Biochemist: This site on a Pseudomonas protein-glutamate methylesterase mixes exposed leucines with charges of both signs. How does a nanobody cover the greasy parts while satisfying the polar ones?

The target sequence is: MVVIGTSSGGLVALREMFGAMPEDFNAPIAITMHIGDRSLLPELLSTASPFPARFAKEGDLLIPGAVLIAPPGSHLLIGNGVVHLGHGAKENYCRPAIDPMFRSAAFSYRERAIAVLLTGELDDGTVGAQAVKSCGGVVVVQDPAEAESPSMPRSALDFFQVDHCLKLRAISPQLSELIRTSSERPNKNVS

The starting nanobody, numbered sequentially along its chain, is: QVQLQESGGGLVQAGGSLRLSCAASGTGITIDFGGWYRQAPGKERELVAGINYGGRTLYADSVKSRFTISRDNAKNTVYLQMNSLKPEDTAVYYCAAIILSGTMGEYWGQGTQVTVSS

The two are predicted to dock like this:
Amino acid sequence: MVVIGTSSGGLVALREMFGAMPEDFNAPIAITMHIGDRSLLPELLSTASPFPARFAKEGDLLIPGAVLIAPPGSHLLIGNGVVHLGHGAKENYCRPAIDPMFRSAAFSYRERAIAVLLTGELDDGTVGAQAVKSCGGVVVVQDPAEAESPSMPRSALDFFQVDHCLKLRAISPQLSELIRTSSERPNKNVS
Amino acid sequence: QVQLQESGGGLVQAGGSLRLSCAASGTGITIDFGGWYRQAPGKERELVAGINYGGRTLYADSVKSRFTISRDNAKNTVYLQMNSLKPEDTAVYYCAAIILSGTMGEYWGQGTQVTVSS
Repeated sequence: MVVIGTSSGGLVALREMFGAMPEDFNAPIAITMHIGDRSLLPELLSTASPFPARFAKEGDLLIPGAVLIAPPGSHLLIGNGVVHLGHGAKENYCRPAIDPMFRSAAFSYRERAIAVLLTGELDDGTVGAQAVKSCGGVVVVQDPAEAESPSMPRSALDFFQVDHCLKLRAISPQLSELIRTSSERPNKNVS
Repeated sequence: QVQLQESGGGLVQAGGSLRLSCAASGTGITIDFGGWYRQAPGKERELVAGINYGGRTLYADSVKSRFTISRDNAKNTVYLQMNSLKPEDTAVYYCAAIILSGTMGEYWGQGTQVTVSS
């Protein structure tokens, strides 16, 4: 499963990433972007790729072809192959926040989790991405040199050793390769 | 500062037509995505139609073949042609857009009433 975190500059970054997504992409995707009370992100992504995107609801299934977005005011949490919406305290001054989604994906999917950090301000997602790595998953970050707001991907690179640091146009091909390899063979904690 | 202005709403008999317009104010702007949403009393706001910069469209199933979304980039305007109107199309219609003006931002109009009498 793929979990994606972003904030400032995220509309452009997500549109470009989804525009490069192959039609045979075979994994569920969950997205947290720092959003206010309303967002056009679902429609933007649904017009950028063949994969319909929508705000997640409590109990939504995490199946291939699903693109689920953390709704305004709720954390998107992952457990037992389904979405849970968290209404607890803000994390990193945000709700939705990236760290809770990444942390829950790390525990639920372990080596099958792929975390992606794109453009954004501050450091939300860094600790959660480290949790994904520590649980045997893969971490991909956008190259800070191209990011509209480099702080978020830079924070992860400074905090721990990520698996891939890529320009935006290379991220979707890399995700497709990681998913294809995983469905043929399980990911392992070996080099 | 970018603002969206809806026009073209009103009262129409069932089977009639209306054309909604959504004009984005400002210079040096690009509408990356433009859409129409509606909210009937007691219902949640729902997508009616959307169009991106490349011309790819989305339609709600309830309006397919009756409504057509289009755009005029020279005028920074998005249109919704509504044909074969039904009483269940009665709602406040909102324009929404993602607009590039240095940075990419999301914008919503104030809404225009559409009333379809039986």

Structural biologist: It lays hydrophobic side chains against target Leu40 and Leu44 and offers polar partners to target Arg15 and Glu43. Every structure and effect on binding described here is computed, not measured.

Biochemist: What does the nanobody mutation Asp32Tyr do?

Structural biologist: It is expected to hurt. Asp32 in CDR1 forms a salt bridge with target Arg15. Tyrosine hydrogen-bonds to that arginine and reaches target Leu44, but this apparently cannot replace the charge pairing.

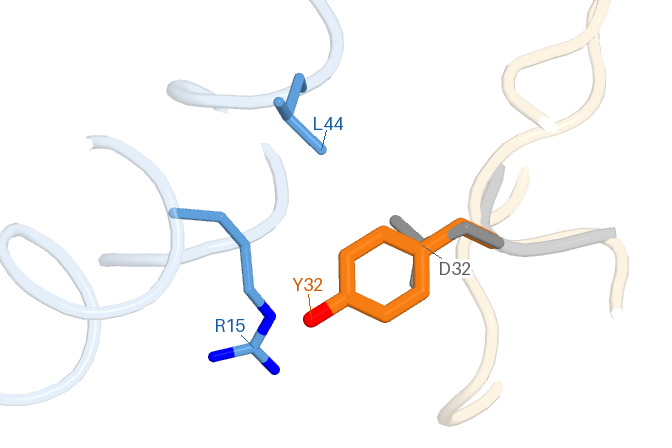
Asp32Tyr near target Arg15 and Leu44, with the old side chain gray, the new one orange and target residues blue. In every panel, a dashed line is a polar contact in that particular model; the description keeps to bonds found in a majority of the models.

Biochemist: And Arg56Lys + Leu100Tyr + Glu106Asp?

Structural biologist: The computed effect is neutral, so the baseline stays. In CDR2, Lys56 keeps the hydrogen bond to target Ser49's backbone but loses the one to Ser46. In CDR3, Asp106 holds target Leu40 while giving up Leu11 and Ser39. Position 100 has no lasting contact either way.

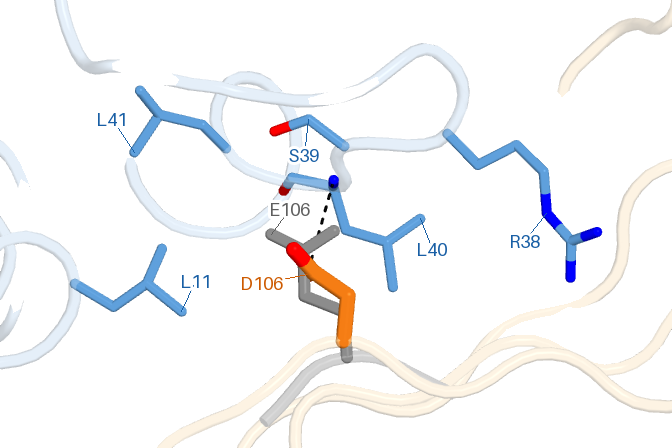
Glu106Asp beside target Leu11, Ser39 and Leu40.

Biochemist: What about Leu58Tyr?

Structural biologist: That is computed to be very unfavorable. Leu58 in CDR2 rests against target Glu43, Ser46 and Thr47. The variant cannot be placed reliably on the target, perhaps because the ring is too bulky.

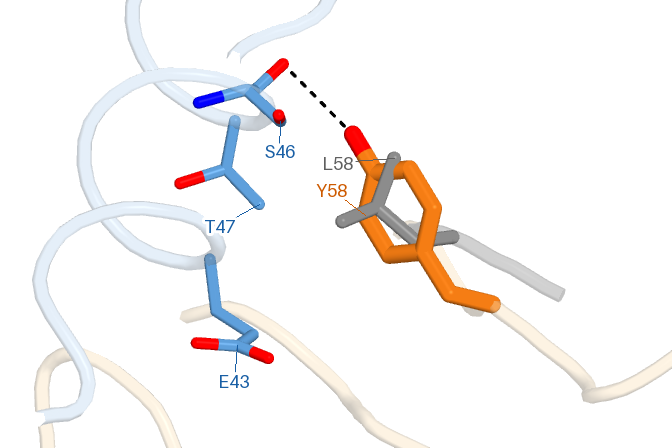
Leu58Tyr beside target Glu43, Ser46 and Thr47.

Biochemist: How does Arg56Phe + Ala97Thr + Glu106Asp fare?

Structural biologist: It is expected to hurt badly, and no dependable complex emerges. Phenylalanine cannot make arginine's hydrogen bonds to the target backbone, and threonine enlarges a CDR3 residue that only grazes target Leu40. No single mutation can be blamed.

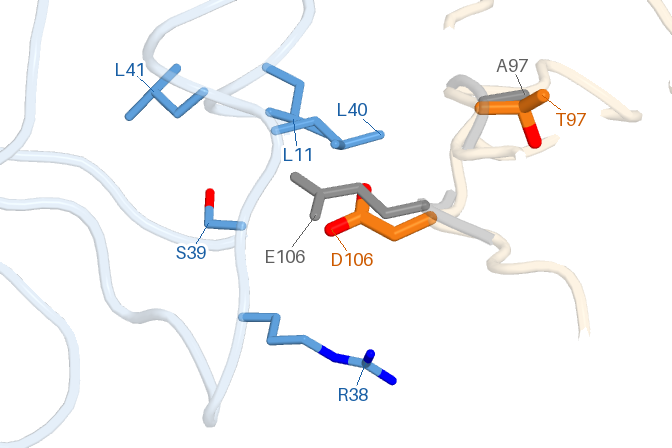
Glu106Asp and Ala97Thr overlaid on the earlier pose, near target Leu11, Ser39 and Leu40.

Biochemist: And Leu58Asn?

Structural biologist: It is computed to be strongly unfavorable, leaving the docking uncertain. With both tyrosine and asparagine faring poorly, the surface around target Thr47 probably suits leucine's particular shape and nonpolar character.

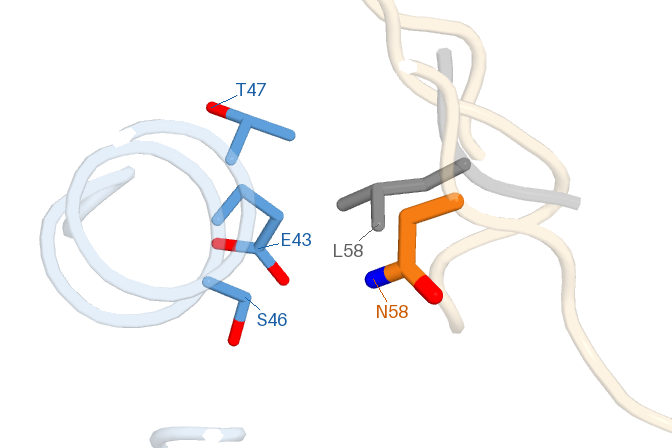
Leu58Asn near target Glu43, Ser46 and Thr47.

Biochemist: What happens with Ala96Asp?

Structural biologist: Expect it to hurt greatly. Ala96 in CDR3 touches target Leu40. The variant has no trustworthy placement, but burying a carboxylate against leucine would plausibly cost hydration without offering a partner.

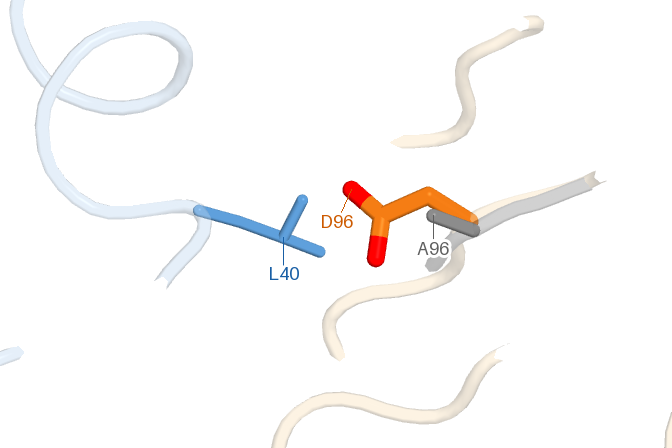
Ala96Asp overlaid on the earlier pose beside target Leu40.

Biochemist: Take Asp32Tyr + Phe33Leu + Arg56Gly.

Structural biologist: Together they are computed to be very unfavorable, with no clear binding arrangement. They remove the salt bridge to target Arg15, the CDR1 ring against target Glu43 and Thr47, and the side chain bonding to target Ser46 and Ser49. Any of these losses could contribute.

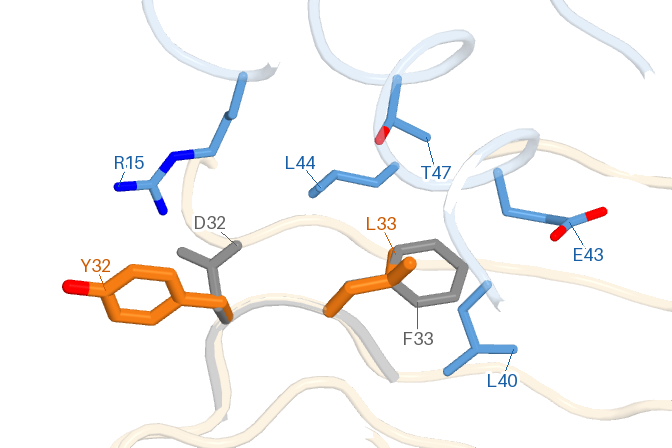
Phe33Leu and Asp32Tyr on the earlier pose, near target Arg15, Glu43 and Thr47.

Biochemist: What about Phe33Arg alone?

Structural biologist: It is expected to hurt severely. Arginine might seem a natural partner for target Glu43, which the ring touches, yet no convincing complex is predicted.

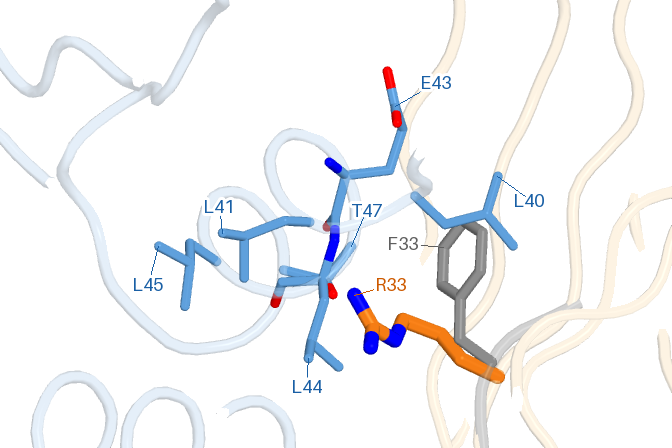
Phe33Arg on the earlier pose, near target Glu43, Leu44 and Thr47.

Biochemist: And the opposite charge, Phe33Glu?

Structural biologist: That too is computed to be highly unfavorable, with the docking unresolved. Since neither charge is tolerated, the ring's fit against target Glu43 and Thr47 is probably what matters.

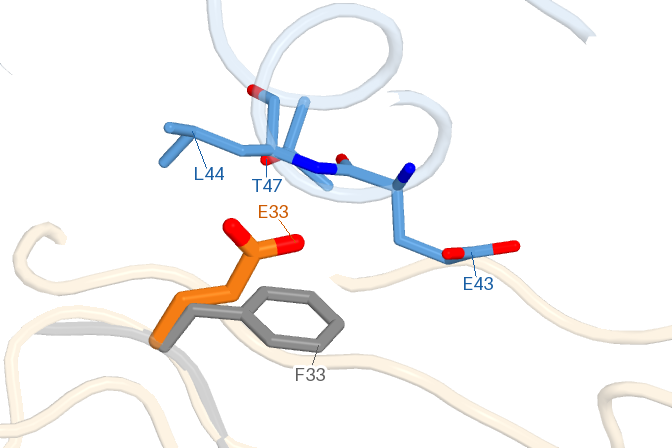
Phe33Glu on the earlier pose, beside target Glu43, Leu44 and Thr47.

Biochemist: What does Asn52Gln do?

Structural biologist: It is expected to hurt a great deal. Asn52 in CDR2 touches target Thr47 and hydrogen-bonds to its backbone. The variant's placement is uncertain, but an extra methylene may push the amide out of register.

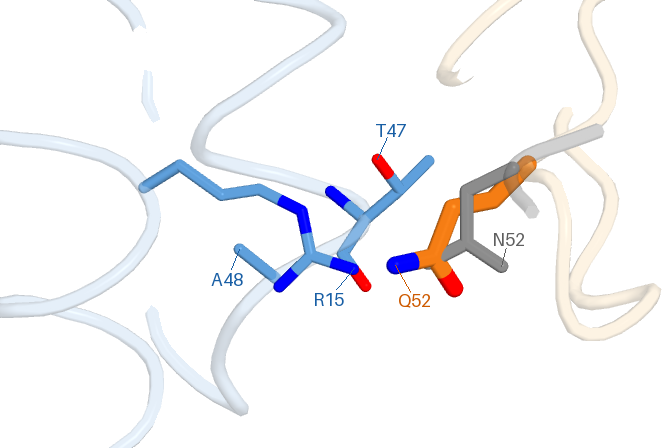
Asn52Gln near target Arg15, Thr47 and Ala48.

Biochemist: And Thr30Ile?

Structural biologist: This is computed to be favorable and becomes the baseline. Neither residue at this CDR1 position consistently touches the target, so the contacts don't explain the gain.

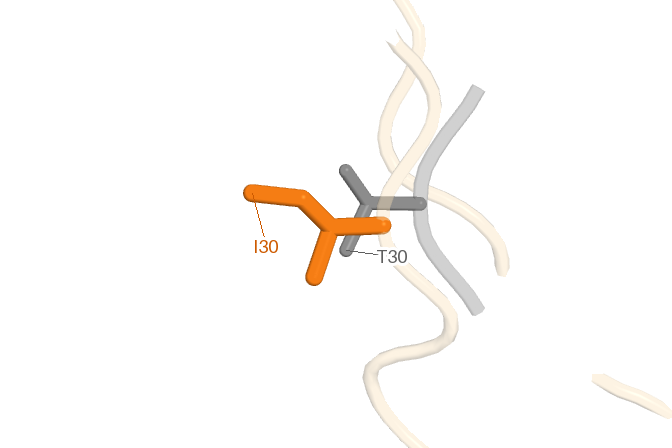
Thr30Ile, with no target residue close enough to draw.

Biochemist: On that baseline, what about Thr103Asn?

Structural biologist: It is expected to hurt and is dropped. This CDR3 position has no stable contact before or after. Nearby, binder Met104 leaves target Leu11 and Val12 while binder Leu100 meets Val12, suggesting a loop shift, though that need not cause the penalty.

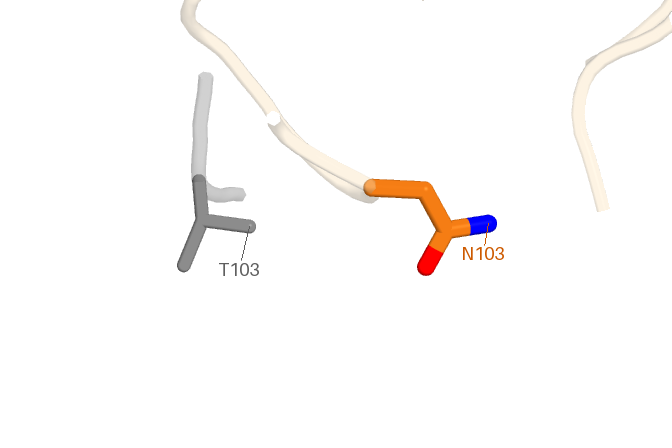
Thr103Asn, with the old binder laid onto the new pose and no target residue within drawing range.

Biochemist: How about Ile98Val?

Structural biologist: It is expected to help and joins the baseline. The smaller CDR3 residue still touches target Leu40 and Leu44. Binder Leu100 gains target Val12 and Arg15, while binder Met104 again loses its hold on Leu11 and Val12. Trimming one carbon may let the loop settle better.

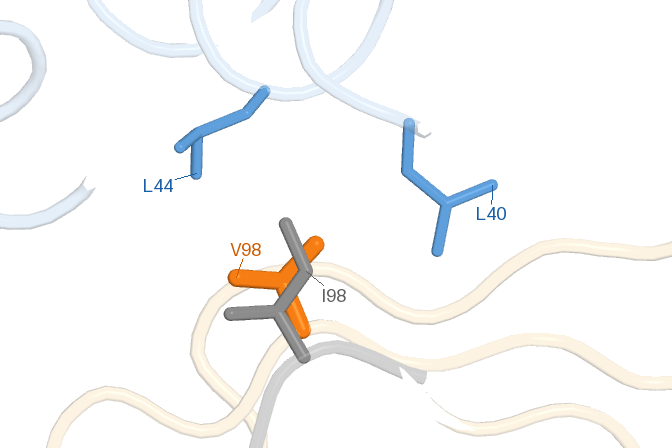
Ile98Val beside target Leu40 and Leu44.

Biochemist: And the round with Phe33His + Met104Val + Glu106Asn?

Structural biologist: It is computed to be very unfavorable and yields no reliable structure. Histidine makes the ring more polar, valine replaces a methionine just brushing target Val12, and asparagine shortens and neutralizes a residue hydrogen-bonded to target Ser39 and Leu40's backbone. Their effects cannot be separated.

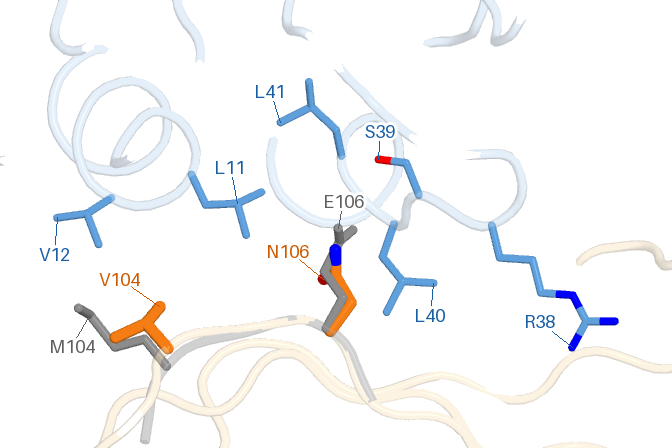
Glu106Asn and Met104Val on the earlier pose, near target Val12, Ser39 and Leu40.

Biochemist: What about Asp32Glu + Phe33Tyr + Leu100Tyr?

Structural biologist: The set is expected to help, and all three carry forward. Glu32 keeps the salt bridge to target Arg15, and Tyr33 keeps a ring against target Glu43 and Thr47. Tyr100 gives up leucine's contacts with target Leu11, Val12 and Arg15, while binder Met104 returns to the first two. The credit belongs to the combination.

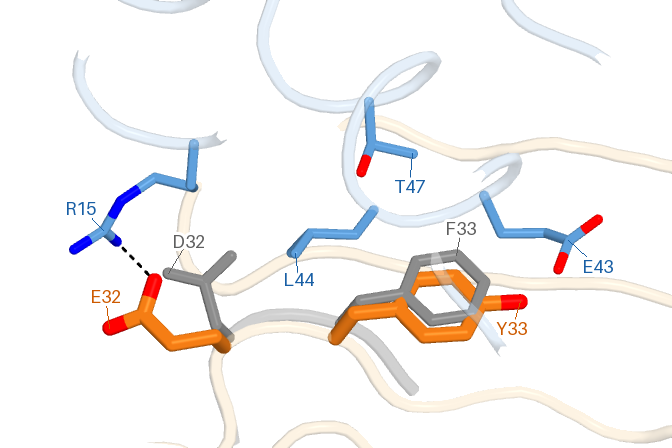
Phe33Tyr and Asp32Glu near target Arg15, Glu43 and Thr47.

Biochemist: And Tyr33Trp?

Structural biologist: It is computed to be strongly unfavorable. Tryptophan keeps tyrosine's contacts and adds target Leu40, but binder Arg56 loses its bond to target Ser46, and binder Leu58 leaves target Glu43. The larger ring seems to displace CDR2.

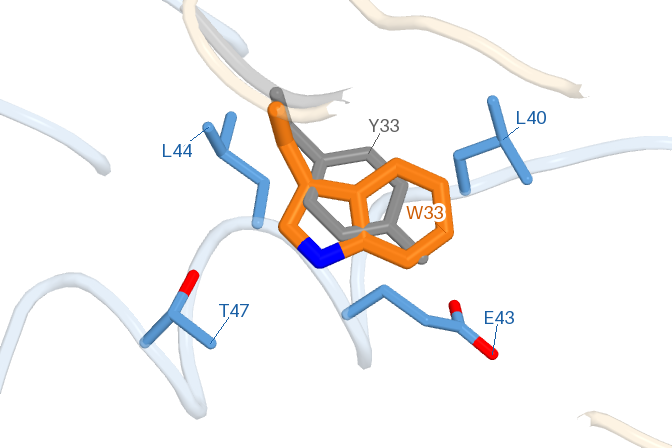
Tyr33Trp among target Leu40, Glu43, Leu44 and Thr47.

Biochemist: What does Leu58Gln + Gly102Pro + Met104Leu do?

Structural biologist: That round is expected to hurt greatly. Gln58 retains target Thr47 but loses Glu43 and Ser46. In CDR3, Leu104 preserves methionine's contacts and position 102 still has no steady partner, while binder Glu32 gains packing against target Arg15. Earlier rounds make position 58 the suspect, though proline could also strain the loop.

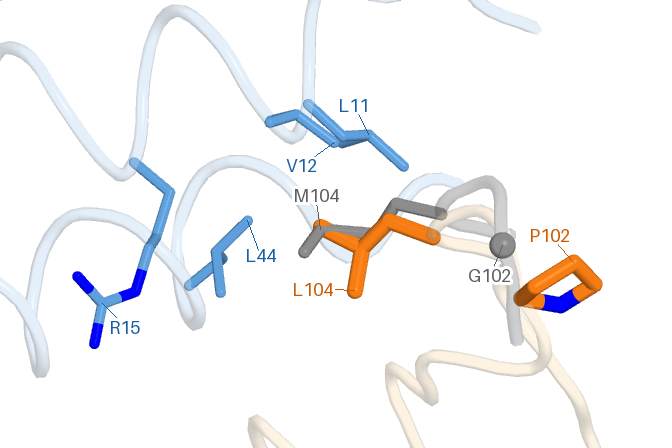
Met104Leu and Gly102Pro with target Leu11, Val12, Arg15 and Leu44.

Biochemist: Which design comes out best?

Structural biologist: The one carrying Thr30Ile + Asp32Glu + Phe33Tyr + Ile98Val + Leu100Tyr. It is predicted to bind far better than the start, with a confidently modelled interface.

Its sequence is: QVQLQESGGGLVQAGGSLRLSCAASGTGIIIEYGGWYRQAPGKERELVAGINYGGRTLYADSVKSRFTISRDNAKNTVYLQMNSLKPEDTAVYYCAAVIYSGTMGEYWGQGTQVTVSS

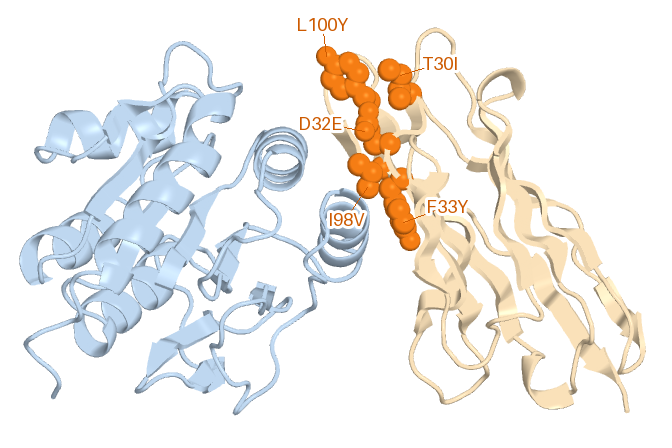
The final complex, with the target pale blue, the binder pale orange and side chains that differ from the start as orange spheres.

Biochemist: So what does this target want from a binder?

Structural biologist: The predictions favor a hydrophobic cover for target Leu40, built from binder Ala96 and Val98 alongside the unvaried framework residues Tyr37 and Trp108. Binder Glu106 bonds to that leucine's backbone, and binder Met104 covers target Leu11 and Val12.

Around target Glu43 and Thr47, they favor a binder with phenylalanine or tyrosine at 33, leucine at 58, and hydrogen bonds to the target backbone from Asn52 and a long basic residue at 56. An acid at binder position 32 suits target Arg15, and isoleucine at 30 is favored for reasons unknown.

They argue against charge at binder positions 33 or 96, tryptophan at 33, a longer amide at 52, and tyrosine or a polar amide at 58.